The target was a HEAT repeat domain-containing protein from Haloferacales.

Target sequence: MSASPRSSFQKAVSKQTPAQAREDAINRLIESGATRELRTIVLASGLDARFRRQAIDGLGRANGTAALEMLAGDRSLHPVLRSRAKELQ

Starting nanobody, numbered sequentially: QVQLVESGGGLVQPGGSLRLSCAASGSTFSIFGMGWYRQAPGKQRELVAHITNDGSTNYADSVKGRFTISRDNAKNTVYLQMNSLKPEDTAVYYCNEVLAINPGGRIQVILIGDSWGQGTQVTVSS

Structure prediction before any mutation:
């Protein structure tokens, strides 16, 4: 029994959820190929960098080519994350 | 899940004012922003204002200068002060959790909440 992508997304972005549970929720998003949710996590500038990096790495594993291309071209995204998106293309 | 209760609506004359409240119930206040939406009969629900977790605000063109969104984190409550009301503001107003993202330098507001409250009716009529 797996949580839905929406449920996992909500856990991943909640500051009230412990860090391990947030990491686990992002892993569930990756395993389910939830590239829209992963892209949104990368764009959520209020989240800790570790979760945003986990999400962008997850896009590489989840066949998120379109999302990575968009992130790699997004000048409003933090340069480190933008470079990582370019690397994973 | 967070439950949202809207209140403060009513019947008001054109040019009048109302202040809407959105109380978030449950164990957590939103770590995202909050948005006010409205839905007139026969129309799609539209975002009219949002406030981010750090207090930044944004408004639809149709309400800029007339509506003000604010939040009171201690009370888990978000407000919409509505001034200079017009008949076209008549609608059911709803609040919900949102996330503002800025892909390519263009703000997009993502609906986070997965359900809606009952809303609060605002009717502007002479």
């Amino acid at each position: 029994m797996s949580a839905s992508p929406r449920s996992s997304f909500q856990k991943a972005v909640s500051k009230q959820t412990p860090a391990q549970a947030r990491e686990d929720a992002i892993n569930r998003l990756i395993e389910s190929g939830a590239t829209r949710e992963l892209r949104t996590i990368v764009l959520a500038s209020g989240l800790d960098a570790r979760f945003r990096r986990q999400a962008i790495d997850g896009l590489g594993r989840a066949n998120g080519t379109a999302a990575l291309e968009m992130l790699a071209g997004d000048r409003s995204l933090h340069p480190v994350l933008r470079s990582r998106a370019k690397e994973l293309q | 899940q967070v439950q949202l209760v809207e209140s403060g609506g009513g019947l008001v004359q054109p040019g009048g004012s109302l202040r809407l409240s959105c109380a978030a119930s449950g164990s957590t206040f939103s770590i995202f922003g909050m948005g006010w939406y409205r839905q007139a009969p026969g129309k799609q629900r539209e975002l009219v204002a949002h406030i981010t977790n750090d207090g930044s605000t944004n408004y639809a063109d149709s309400v800029k200068g007339r509506f003000t969104i604010s939040r009171d984190n201690a009370k888990n409550t978000v407000y919409l002060q509505m001034n200079s009301l017009k008949p076209e503001d008549t609608a059911v107003y709803y609040c919900n959790e949102v996330l503002a993202i800025n892909p390519g330098g263009r703000i997009q507001v993502i609906l986070i909440g997965d359900s809606w409250g009952q809303g609060t009716q605002v009717t502007v009529s002479s």

All structures and effects on binding were computed by a model, not measured.

Step 1 paired the nanobody mutations G26→H in CDR1 and G113→L in CDR3. G26 had no stable contact, while G113 made a backbone hydrogen bond to target R6. The pair was predicted to be beneficial and became the incumbent, the design on which further mutations were built. H26 grazed target Q16, and L113 grazed target R6 and Q10. Binder L111 gained a backbone bond to target R6, and binder S30 replaced I31 against target K15. Replacing flexible glycines may have steadied the loops.

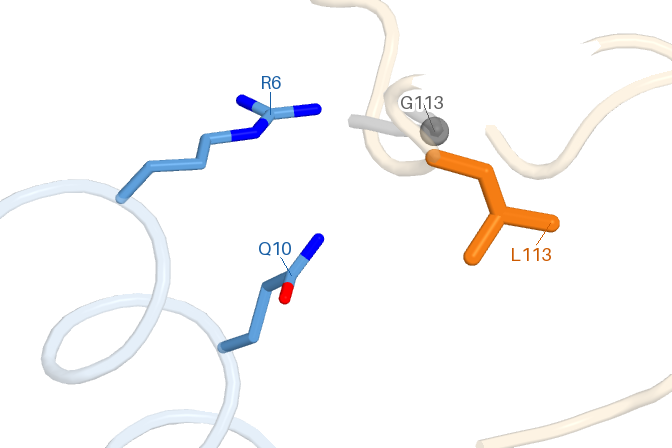
G113→L beside target R6 and Q10, with the old side chain in gray, the new in orange and target residues in blue. Dashes in these pictures mark polar contacts in a single prediction; the description keeps to bonds found in a majority of the models.

Step 2 made I101→M in CDR3, where isoleucine rested against L43 on a target helix. This was predicted to be strongly deleterious. The model found no reliable binding pose, suggesting that flexible methionine could not reproduce the fit of branched isoleucine.

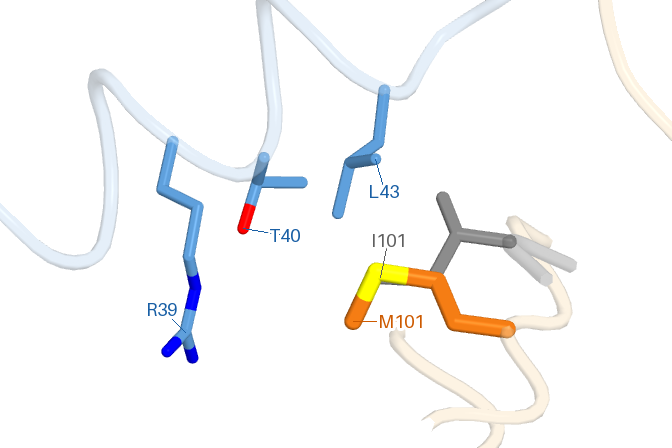
I101→M near target R39, T40 and L43.

Step 3 combined I31→L, G104→S, G105→L and D114→W. I31 had contacted target V13, G46 and L47. G104 made a backbone bond to target D74, G105 brushed target D74 and S76, and D114 formed a salt bridge with target R6. The set was predicted to be highly deleterious, leaving no trustworthy pose. Losing the salt bridge or crowding the glycine positions could have been responsible.

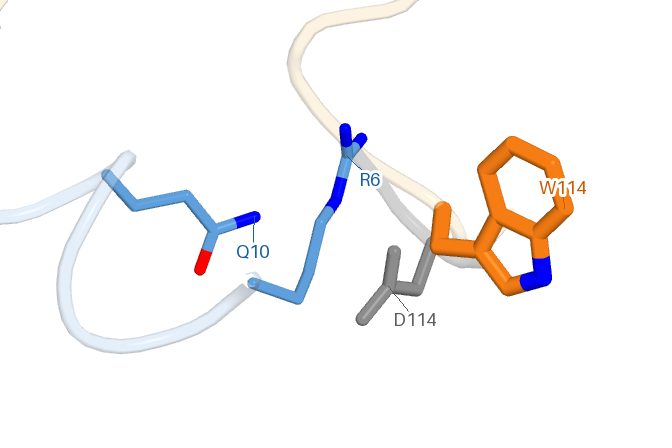
D114→W laid onto the earlier design's pose, with target R6 and Q10.

Step 4 introduced S30→D and N102→K. S30 lay against target K15, and N102 made a backbone bond to target S76. Predicted to be beneficial, both mutations entered the incumbent. D30 added a salt bridge to target K15, while K102 kept the backbone bond. Charge pairing was a plausible cause, though neither mutation was tested alone here.

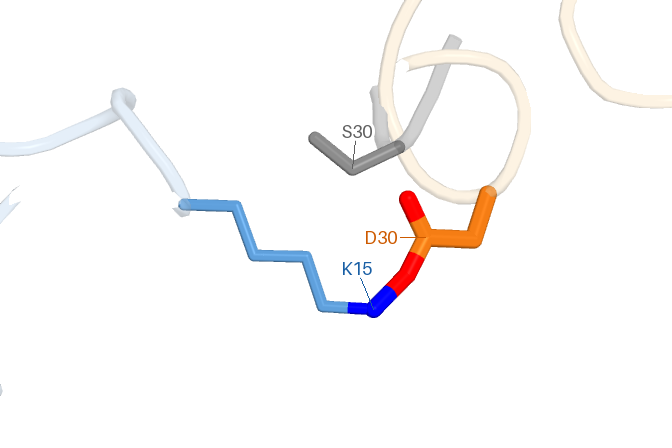
S30→D beside target K15.

Step 5 tried H26→G with L111→P. By then H26 leaned on and hydrogen-bonded to target Q16, and L111 held its backbone bond to target R6. The predicted effect was strongly deleterious. G26 made a backbone bond to target Q16 and P111 retained the one to target R6, but binder I110 left target T40. In this setting, that loss or the missing histidine ring may have loosened the interface.

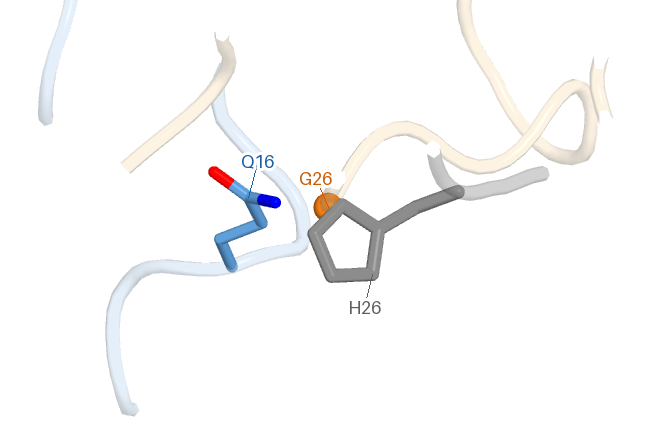
H26→G beside target Q16.

Step 6 brought together D30→Q, I101→F, L111→Y and L113→Y. The old residues supplied, respectively, the salt bridge to target K15, packing against target L43, a backbone bond to target R6, and light contact with target R6 and Q10. The combination was predicted to be severely deleterious. No dependable pose emerged, perhaps because the aromatic rings were too bulky or the charge pair was gone.

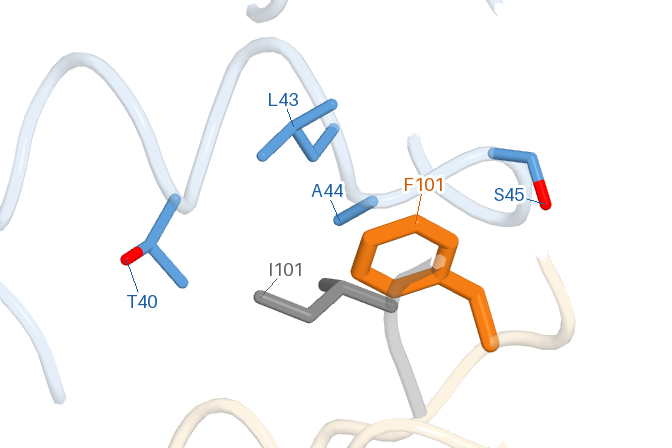
I101→F laid onto the earlier design's pose, with target T40, L43, A44 and S45.

Step 7 restored starting residues through H26→G and K102→N, at positions touching target Q16 and S76. The reversions were predicted to be deleterious. Both hydrogen bonds gave way to faint contacts, and binder I110 lost target T40. Asparagine had supported the backbone bond earlier, so a shifted pose seemed likelier than a specific need for lysine.

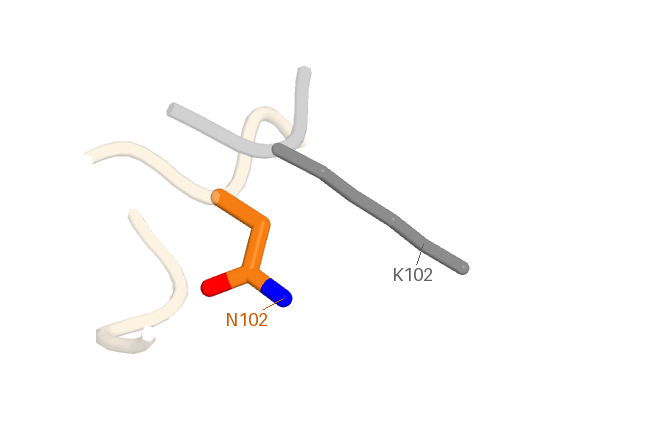
K102→N, with the old binder laid onto the new pose.

Step 8 made H26→L, at the hydrogen bond to target Q16, and L99→V, where CDR3 met target A44. Together they were predicted to be strongly deleterious, and the binder could not be placed reliably. Leucine's side chain cannot hydrogen-bond, and valine has a shorter reach than leucine. Either could have mattered.

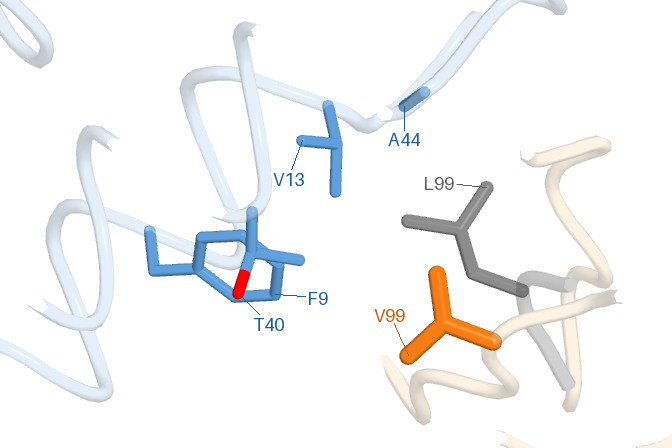
L99→V among target F9, V13, T40 and A44.

Step 9 tested I31→M and L111→K. I31 sat against target K15 and L47, and L111 made its backbone bond to target R6. The model predicted a deleterious effect. M31 only skimmed target V13 and K15, and binder I110 lost target T40. K111 kept the bond but put a positive charge near the target's arginine, so repulsion may have compounded looser packing.

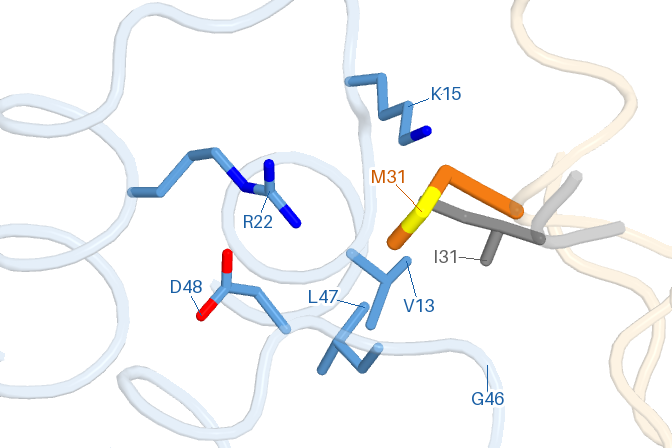
I31→M with nearby target residues, including V13, K15 and L47.

Step 10 coupled I31→M with L113→W, changing the contact with target K15 and L47 and a slight one with target R6 and Q10. This pairing was predicted to be highly deleterious and gave no credible pose. Tryptophan's bulk may have disturbed the neighboring backbone bonds, but there were no contacts to confirm it.

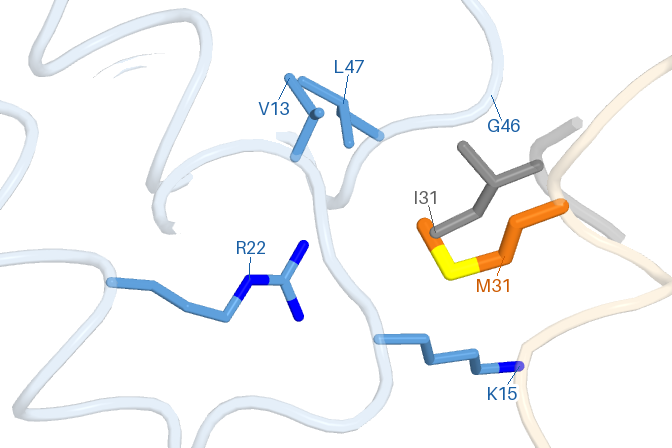
I31→M laid onto the earlier design's pose, near target V13, K15, R22, G46 and L47.

Step 11 joined N53→A in CDR2 with P103→N in CDR3. N53 had no lasting contact, and P103 lightly touched target R39, L43 and D74. The mutations were predicted to be strongly deleterious. The pose became uncertain, hinting that one or both old residues helped hold a loop in shape.

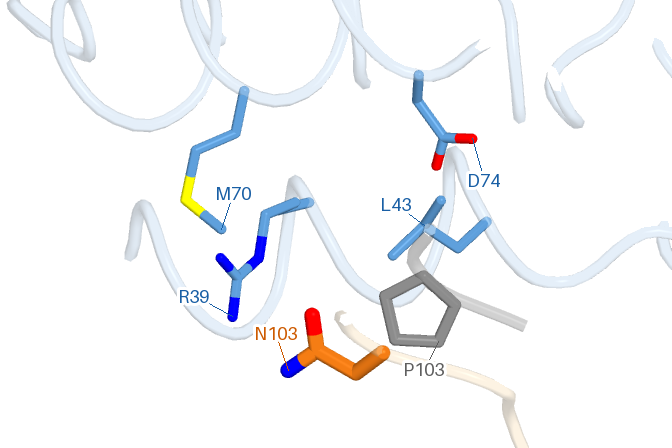
P103→N near target R39, L43, M70 and D74.

Step 12 made only F29→Y, at a CDR1 position without a stable target contact. It was predicted to be strongly beneficial and joined the incumbent. Y29 merely brushed target K15, but its neighbors rearranged. Binder F32 gained target G46 and L47, binder D30 traded its salt bridge for contact with target Q16, and binder I31 left target K15. The added hydroxyl probably acted indirectly, by reseating CDR1.

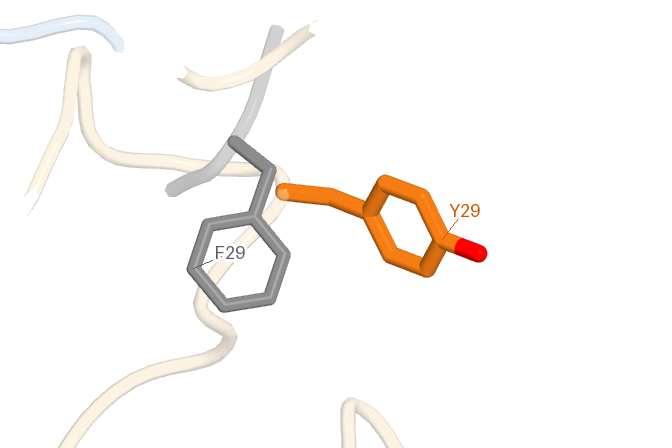
F29→Y in close-up.

Step 13 shortened a side chain with I101→V, where isoleucine now lay against target T40 and L43. Removing this single carbon was predicted to be severely deleterious. V101 touched target L43 and A44 but not T40. Binder L113 lost a backbone bond to target R6, and binder D30 left target Q16. Taken with methionine's result, this suggested that both length and branching mattered.

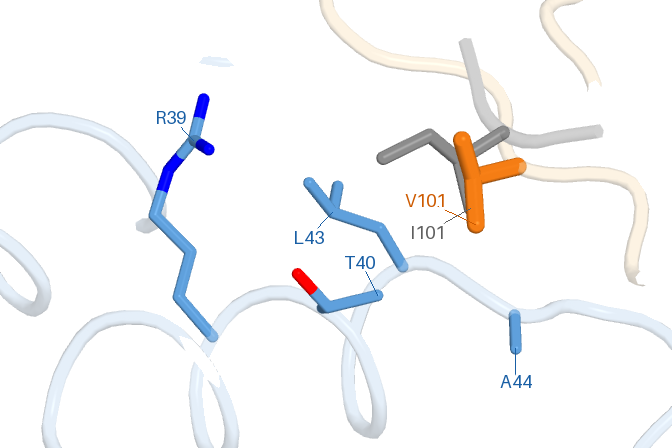
I101→V near target R39, T40, L43 and A44.

Step 14 tried N53→S, where asparagine had come into slight contact with target K15. A strongly deleterious effect was predicted. S53 made no persistent contact. Binder I31 gained target G46, but binder F32 lost target G46 and L47, and binder D30 lost target Q16. N53 may therefore have braced CDR1, which would also fit the variant containing N53→A.

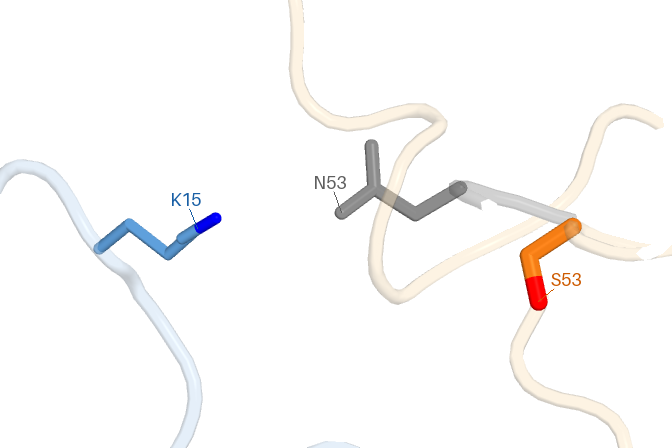
N53→S beside target K15.

Step 15 combined T52→I, at a CDR2 position with no regular target partner, and L111→P, at the backbone bond to target R6. The pair was predicted to be deleterious. I52 stayed unengaged and P111 kept the bond, while binder I101 gained target A44 and binder K102 bonded backbone to backbone with target L43. These contacts did not explain the decline.

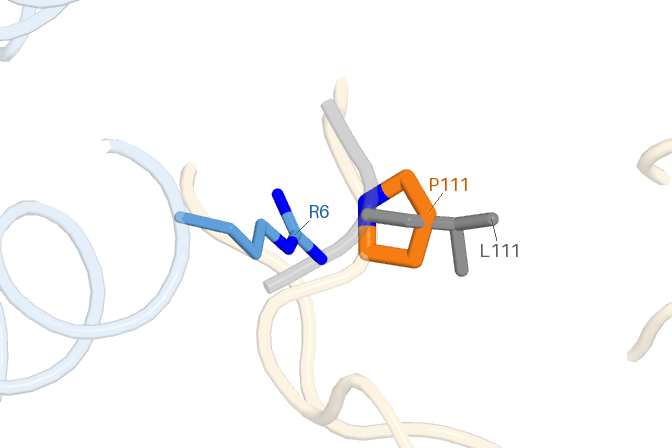
L111→P beside target R6.

Step 16 paired L111→P, again at the bond to target R6, with S56→T, at another CDR2 position lacking stable contact. This was predicted to be highly deleterious. The bond persisted and T56 found no partner. Binder H26 and D30 lost target Q16, as D30 bonded to the backbone of target K15 and binder I31 reached target V13. That CDR1 shift may have been the cost.

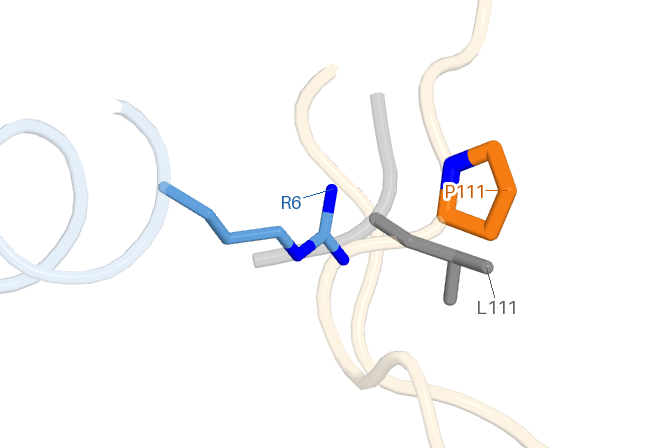
L111→P with target R6.

Step 17 combined H26→G, T52→I, A100→P and L111→P. H26 had been hydrogen-bonded to target Q16 and L111 to target R6, while T52 and A100 had no stable contacts. The set was predicted to be beneficial and became the incumbent. G26 and I52 made no lasting contact, P100 grazed target A44, and P111 kept its backbone bond. Binder L99 gained target F9 and V13, and binder D30 moved from target Q16 back to K15. Binder F32 lost target V13, and binder I112 lost its bond to target Q10. Proline at 100, the only previously untried mutation, may have stiffened CDR3 favorably, but its effect was not isolated.

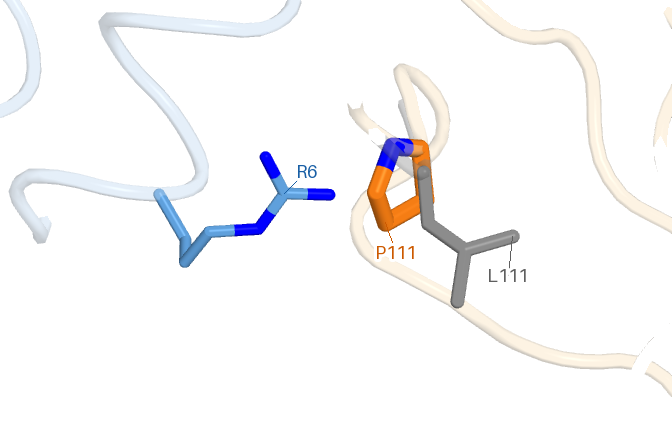
L111→P next to target R6.

That incumbent was the best design overall. It carried F29→Y, S30→D, T52→I, A100→P, N102→K, L111→P and G113→L, which together were predicted to be strongly beneficial relative to the start, with a confidently modelled interface.

Final sequence: QVQLVESGGGLVQPGGSLRLSCAASGSTYDIFGMGWYRQAPGKQRELVAHIINDGSTNYADSVKGRFTISRDNAKNTVYLQMNSLKPEDTAVYYCNEVLPIKPGGRIQVIPILDSWGQGTQVTVSS

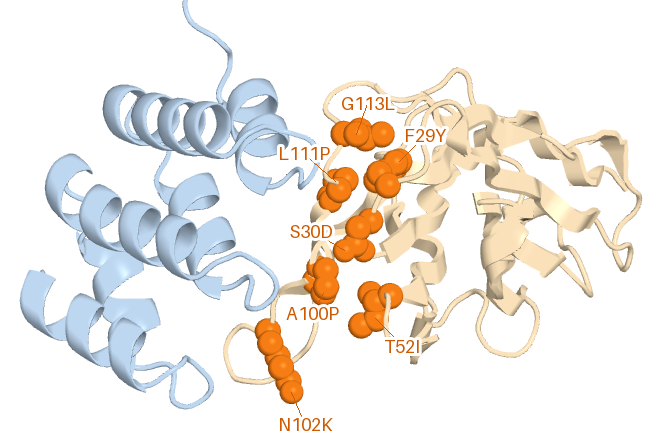
The whole final complex, with the target in pale blue, the binder in pale orange and side chains that differ from the start as orange spheres.

Against this target, the predictions favored branched hydrophobic CDR3 side chains on and beside the target's helices: L99 against target F9, V13 and A44, I101 against target L43 and A44, I110 against target F9 and T40, and I112 against target Q10 and V13. Backbone hydrogen bonds flanked this patch, linking binder positions 111–113 to target R6 and binder K102, G104 and G105 to the target's D74–S76 loop. Acidic binder residues D30 and D114 suited target K15 and R6. In CDR1, the predictions preferred tyrosine at 29, with aromatic F32 against target K15, G46 and L47, apparently supported by binder N53.

The clearest changes to avoid were replacements of I101 or N53. Large aromatics in CDR3, methionine at 31 and lysine near target R6 were also disfavored, though only tested alongside other mutations. H26→G, T52→I and L111→P depended on context: they were favored only when combined with one another and A100→P.